The target was the archaeal NADPH-dependent 7-cyano-7-deazaguanine reductase QueF.

Target sequence: MRDLLKTFENINKGKQYVCEHTFPELTAVCPTTQLPDFYTLRLLYEPNEKIIELKSLKLYLVNYRNEGIYHEELINKIMEDLKAVIEPNWIFIELEVAVRGGISTSVRRYWDKDEGDDIERAIEGI

Starting binder: NEKEEIEELREEIRNMLKIIEYMLPSASKSLKRMLRLMKNALNRLLKNEDDLEKMEKAVKFLARVLRFLIYIYGFEQRRRRRKRR

A model of the two together, with the target as the first chain:
Amino acid sequence: MRDLLKTFENINKGKQYVCEHTFPELTAVCPTTQLPDFYTLRLLYEPNEKIIELKSLKLYLVNYRNEGIYHEELINKIMEDLKAVIEPNWIFIELEVAVRGGISTSVRRYWDKDEGDDIERAIEGI
Amino acid sequence: NEKEEIEELREEIRNMLKIIEYMLPSASKSLKRMLRLMKNALNRLLKNEDDLEKMEKAVKFLARVLRFLIYIYGFEQRRRRRKRR
Repeated sequence: MRDLLKTFENINKGKQYVCEHTFPELTAVCPTTQLPDFYTLRLLYEPNEKIIELKSLKLYLVNYRNEGIYHEELINKIMEDLKAVIEPNWIFIELEVAVRGGISTSVRRYWDKDEGDDIERAIEGI
Repeated sequence: NEKEEIEELREEIRNMLKIIEYMLPSASKSLKRMLRLMKNALNRLLKNEDDLEKMEKAVKFLARVLRFLIYIYGFEQRRRRRKRR
């Protein structure tokens, strides 16, 4: 699915700004129950050389509709694909999971190009 | 000269600390945790670091993290205002 993602050149390279995209209709299949899971995806990143092409992002996300995948695996796959394709200064992804009984679950990942995934440890080491 | 560059970085650190102090009272529990880690790191740089290269690297990284935290803070404040209404 990574091959579906397209990018454009960031013509505003050198300016610091944040791209924010929300996809409220992300769906995948729970491997255990074989019922759909429903998500709101929030994507934030600071572009370096590239910005994500939005039609390709939508197609990429829609293709999870029939994918049997757990929440943690889903967020990690999306992060690795977007990180590899966009090559941002930093990227943050949140999956907000719709669950029964009014309980909401969110899974979040953050990645920085210089410090990686464990940003708290990097801060503490200063 | 190098002395002037270090002082410019220290002033940038002080400005970041002011922003953090502004956000702390109304930040969520998880955002407060991150803001306190940032505050502690910035204070350590002010007190203990006088190597220009090390200070530049650390300040550049912490500034990136702070921009992200400012964005999250703004999102939380908008969500909080809707809840109060």

Every structure and outcome here was predicted by computer, and none was measured in an experiment.

Step 1 was F61E, in binder helix 3, where the phenylalanine lay against target D112, E115, I119, A122, I123 and I126. Computed binding fell sharply, and the starting design remained the baseline. The variant could not be placed reliably on the target. A carboxylate probably suited neither the isoleucines nor the acidic residues beside them.

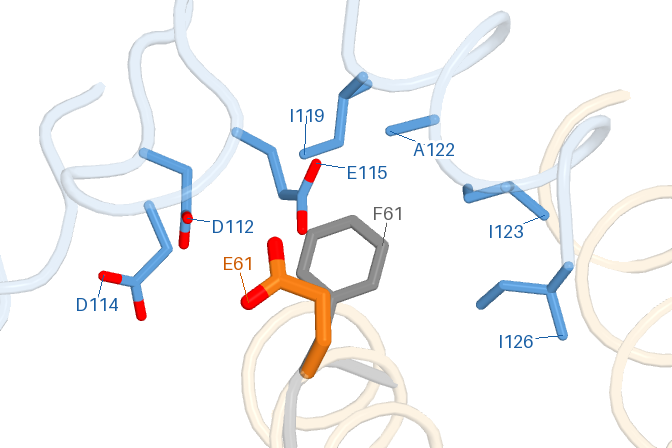
F61E laid onto the earlier pose near target D112, E115, I119, I123 and I126, with the old side chain gray, the new one orange and target residues blue. The close-ups each come from a single predicted structure, whose polar contacts are dashed; the text counts only contacts that most of the models share.

Step 2, Y71S, replaced a helix 3 tyrosine that rested on target V18 and L44. The variant was predicted to bind more tightly and became the baseline. Serine only grazed those two residues, so the contacts did not explain the gain, though the ring may have been an awkward fit.

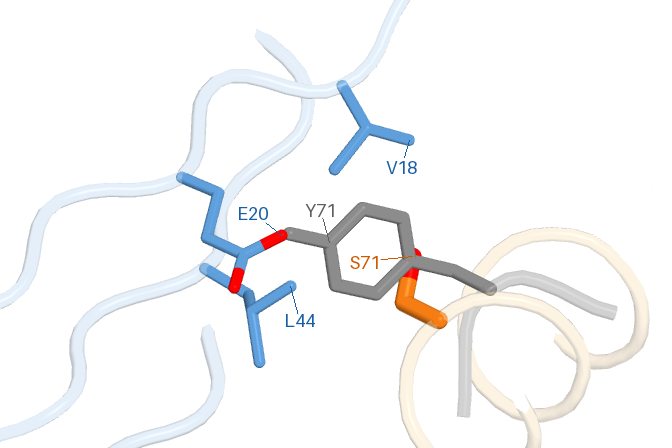
Y71S beside target V18, E20 and L44.

Step 3 made the swap M38W in helix 2, where methionine touched target I123. It was predicted to be strongly deleterious and was dropped. No dependable bound arrangement emerged, perhaps because the rigid indole needed more room than the flexible methionine had occupied.

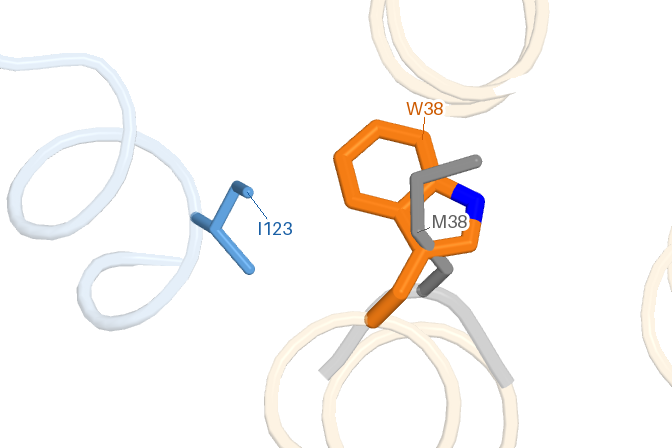
M38W and target I123.

In step 4, I72M changed a helix 3 residue in contact with target F92. Computed binding went up, and the swap joined Y71S in the baseline. Methionine kept F92 and also reached target R42, suggesting that a longer, unbranched chain settled more easily onto these strands.

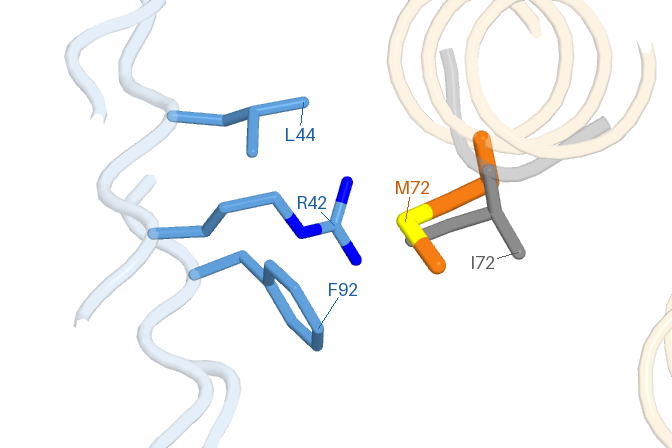
I72M with target R42, L44 and F92.

Step 5 combined L45Q+L62A+F68Y. Binder L45 had touched target I126, binder L62 target I123 and I126, and binder F68 the target aromatics W90, F92 and Y110. The design was predicted to bind much more weakly and was set aside. Q45 barely reached I126 and A62 lost I123, while Y68 kept its partners and added target I119. Binder R44 also lost two backbone hydrogen bonds to the target. Thinner nonpolar cover was a plausible cause, but no swap was tested alone.

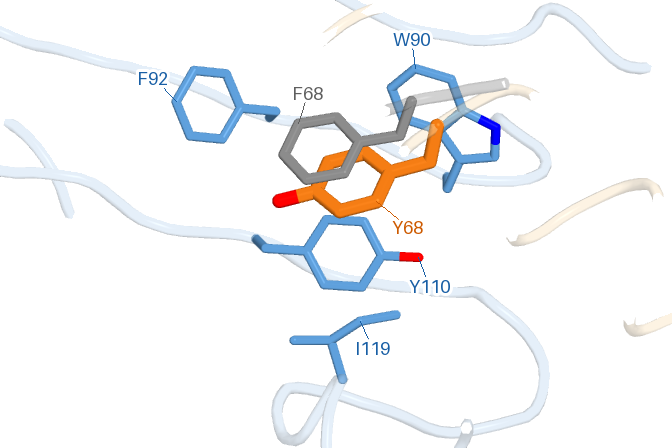
F68Y among target W90, F92, Y110 and I119.

Step 6 was F61H+V65T+R67T, all in helix 3. Binder F61 held its broad patch, V65 skimmed target I119 and I123, and R67 hydrogen-bonded to target Q16 and paired with target E46. Computed binding dropped steeply, leaving the baseline unchanged. The model gave no trustworthy placement. Added polarity near the isoleucines and removal of the salt bridge could both have contributed.

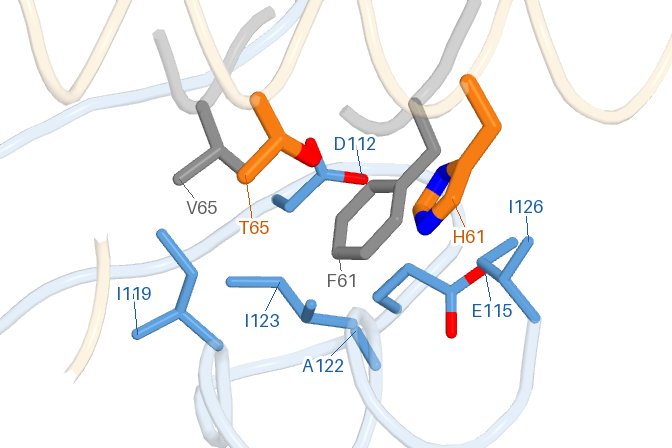
F61H+V65T near target E115, I119, I123 and I126.

Step 7 introduced M34L+R64K+F68I. Binder M34 had lain against target I119 and E120, R64 had touched target W90 and bridged to D112 and D114, and F68 had met the three target aromatics. The set was predicted to be deleterious and was not kept. K64 and I68 retained their partners, but L34 lost I119, and binder F61 slipped off D112 and I119. The fit seemed to loosen, with no single swap clearly responsible.

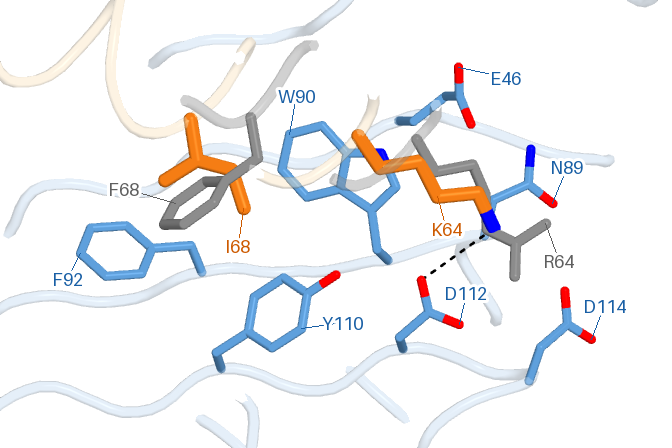
R64K+F68I with target W90, F92, Y110, D112 and D114.

Step 8, L37F, altered a helix 2 leucine lying along target E120 and E124. The variant was predicted to bind far more weakly, so leucine stayed. The ring touched the same glutamates, but binder F61 lost target D112 and I119. The extra bulk may have disturbed the neighboring helix's seating.

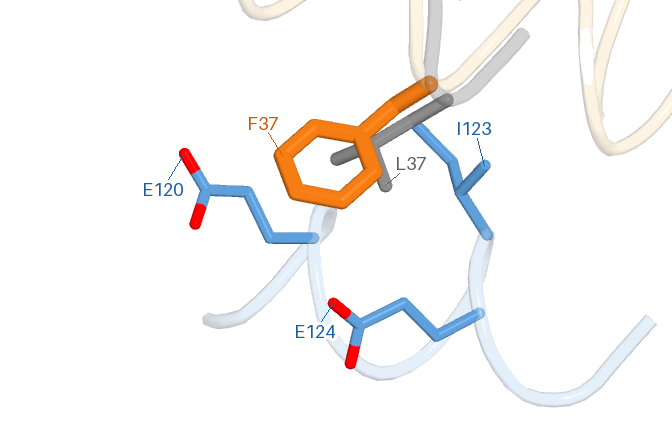
L37F beside target E120, I123 and E124.

Step 9 was A41M, at a helix 2 alanine facing target I126. Computed binding went down heavily, and the swap was discarded. With no reliable complex to inspect, the simplest reading was that this spot had too little room for methionine.

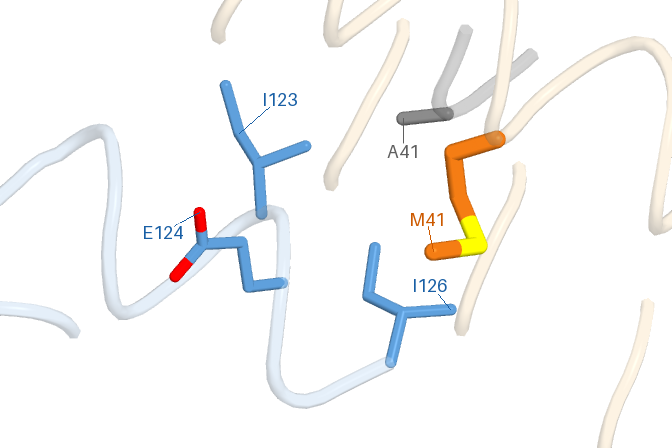
A41M near target I123, E124 and I126.

In step 10, F75E replaced a helix 3 phenylalanine that leaned on target R42. This was predicted to be beneficial and entered the baseline. Glutamate formed a salt bridge with R42, and binder R79 gained one with target E94. These pairings apparently outweighed the repulsion from nearby target E20.

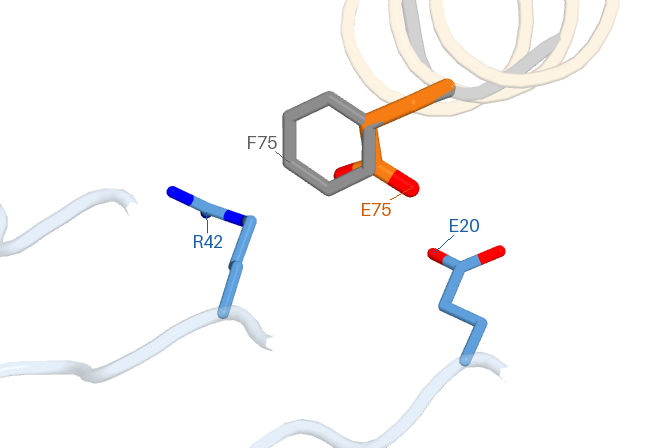
F75E with target E20 and R42.

Step 11 tried R33K+F61L+R78K. The binder's arginines had paired with target E120 and E20 respectively, and F61 had touched target D112, E115, A122, I123 and I126. Much weaker binding was predicted, and the baseline stood. K33 preserved its salt bridge, K78 had no lasting partner, and L61 kept only E115. Losing the ring was a likely contributor, although the lost E20 pairing could also have mattered.

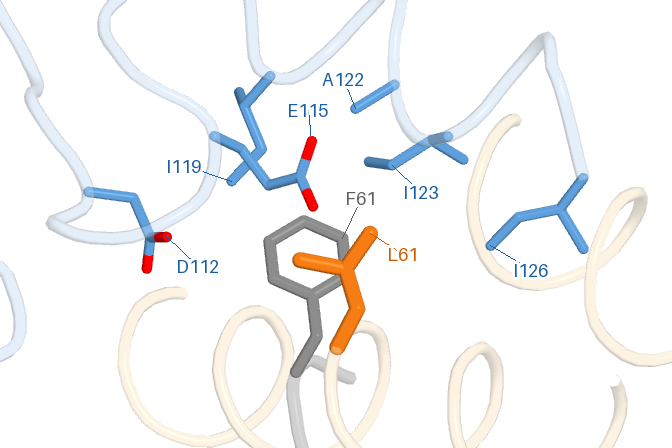
F61L against target D112, E115, A122, I123 and I126.

Step 12 was R67T+S71A+E75G. Binder R67 had engaged target Q16 and E46, S71 had brushed target V18 and L44, and E75 had paired with target R42. The combination was predicted to be strongly deleterious and was abandoned. A71 settled on L44, but the salt bridges to E46 and R42 vanished, as did binder R64's to target D114. The missing charge pairs probably hurt, and glycine may also have destabilized the helix.

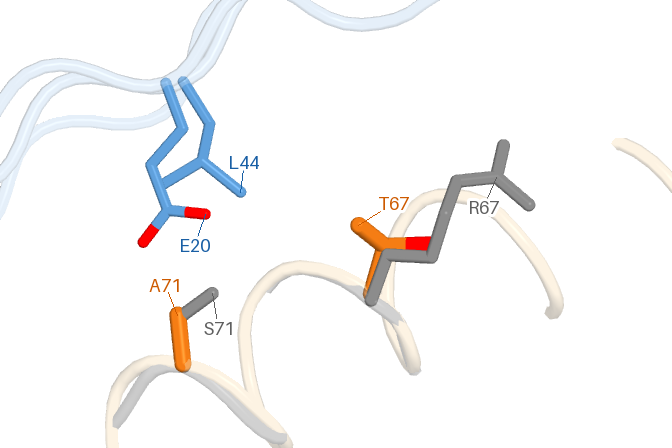
R67T+S71A near target E20 and L44, with the old binder laid onto the new pose.

Step 13 made F61V alone, replacing the ring that spanned target D112, E115, A122, I123 and I126. Computed binding fell far below the baseline, which was retained. Valine reached only E115 and I126, and binder R44 lost its hydrogen bonds to the backbone of target I123 and E124. Being nonpolar seemed insufficient here without the ring's reach.

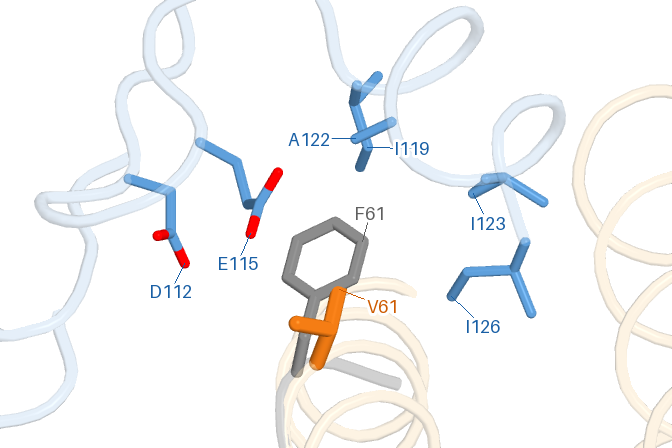
F61V with target D112, E115, A122, I123 and I126.

Step 14 joined L37R+L62I+R67E. Binder L37 had contacted target E120 and E124, L62 target I123 and I126, and R67 target Q16 and E46. The variant was predicted to bind much more weakly and was dropped. R37 made a salt bridge with E124, but I62 lost I123 and E67 lost both partners. Reversing the charge near E46 was a reasonable suspect, though it was not isolated.

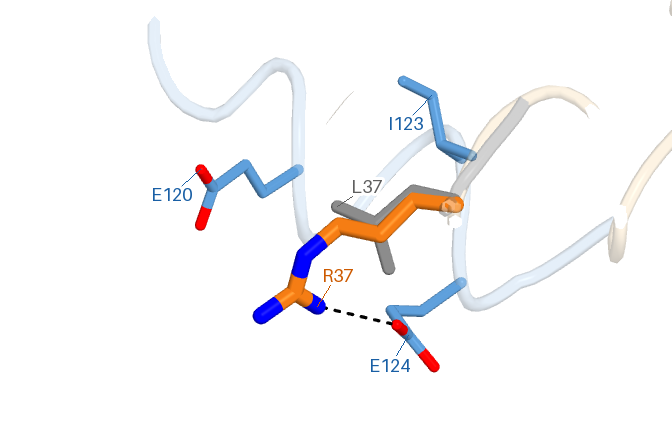
L37R beside target E120, I123 and E124, with the old binder laid onto the new pose.

Step 15 was A41V+R64I+M72R. Binder A41 had faced target I126, R64 target W90, D112 and D114, and M72 target F92. Computed binding declined sharply, and none of the swaps was kept. The binder shifted: V41 added target I123, I64 lay on target V18, L44, W90 and F92, and R72 merely grazed target R108. The new nonpolar contacts apparently could not replace the lost salt bridges and original seating.

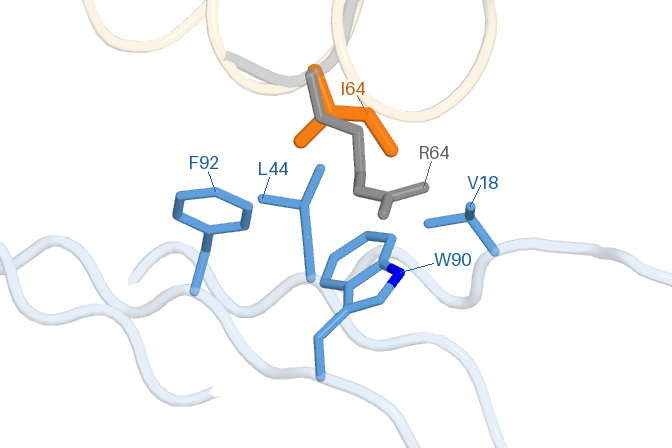
R64I with target V18, L44, W90 and F92, the old binder laid onto the new pose.

Step 16, L45Y, changed the helix 2 leucine resting on target I126. The swap was predicted to be highly deleterious and was rejected. Tyrosine still touched I126, but binder A41 no longer did, and binder R44 lost its bonds to the backbone of target I123 and E124. The larger side chain may have nudged the target's tail away.

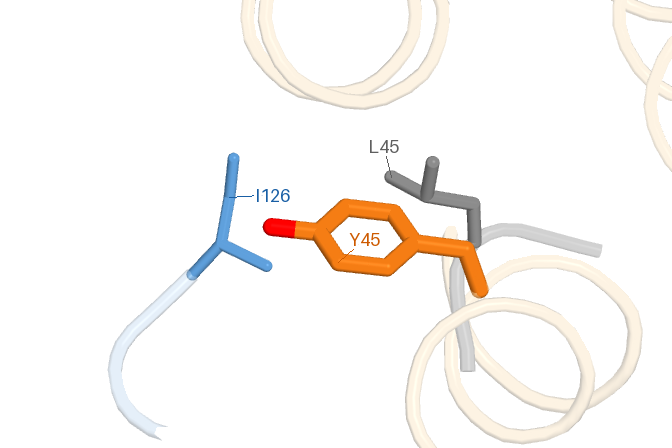
L45Y and target I126.

Step 17 combined S30E+A58H+G74R. Binder A58 had touched target I126, while S30 and G74 had no persistent partners. The design was predicted to bind more tightly and became the baseline. H58 stayed on I126, E30 just reached target R108, R74 made no stable contact, and binder R67 lost its hydrogen bond to target Q16. These contacts did not explain the gain or single out a swap.

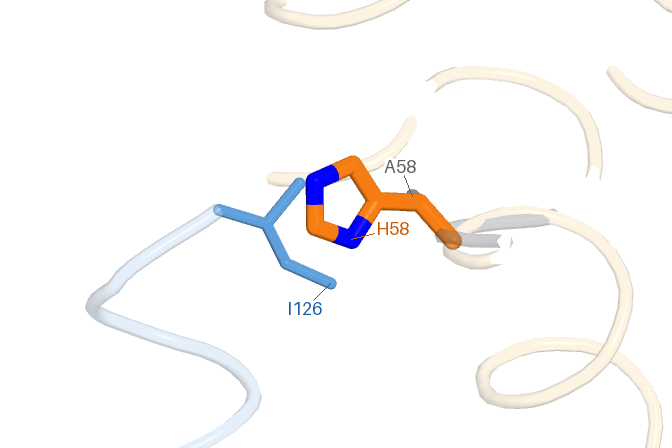
A58H and target I126.

The best design overall carried S30E+A58H+Y71S+I72M+G74R+F75E. It was predicted to bind far more tightly than the start, with a confidently modelled interface.

Final binder: NEKEEIEELREEIRNMLKIIEYMLPSASKELKRMLRLMKNALNRLLKNEDDLEKMEKHVKFLARVLRFLISMYREEQRRRRRKRR

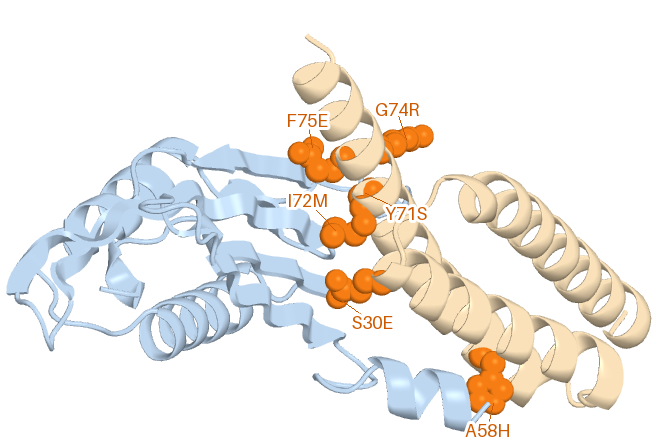
The whole final complex, with the target pale blue, the binder pale orange and side chains that differ from the start as orange spheres.

The predictions favored a close nonpolar fit around target I119, I123 and I126. Binder F61 was central: glutamate and valine each weakened computed binding greatly, as did combinations containing histidine or leucine. Helix 2 did best with L37, M38, A41 and L45, with R44 hydrogen-bonding to the backbone of the target's tail. Each single swap that enlarged one of those four nonpolar residues was strongly disfavored.

Over the target's strands, the favored binder kept F68 against W90, F92 and Y110, with a small serine at 71 and a flexible methionine at 72. It also kept arginines opposite target acids: R33 at E120, R64 at D112 and D114, R67 at E46, R78 at E20 and R79 at E94, although none was tested alone. Glutamate was preferred to phenylalanine at binder position 75, even though its bridge to target R42 was absent from the final model. The predictions argued against shrinking or charging position 61, crowding helix 2, and combining swaps that stripped salt bridges from helix 3.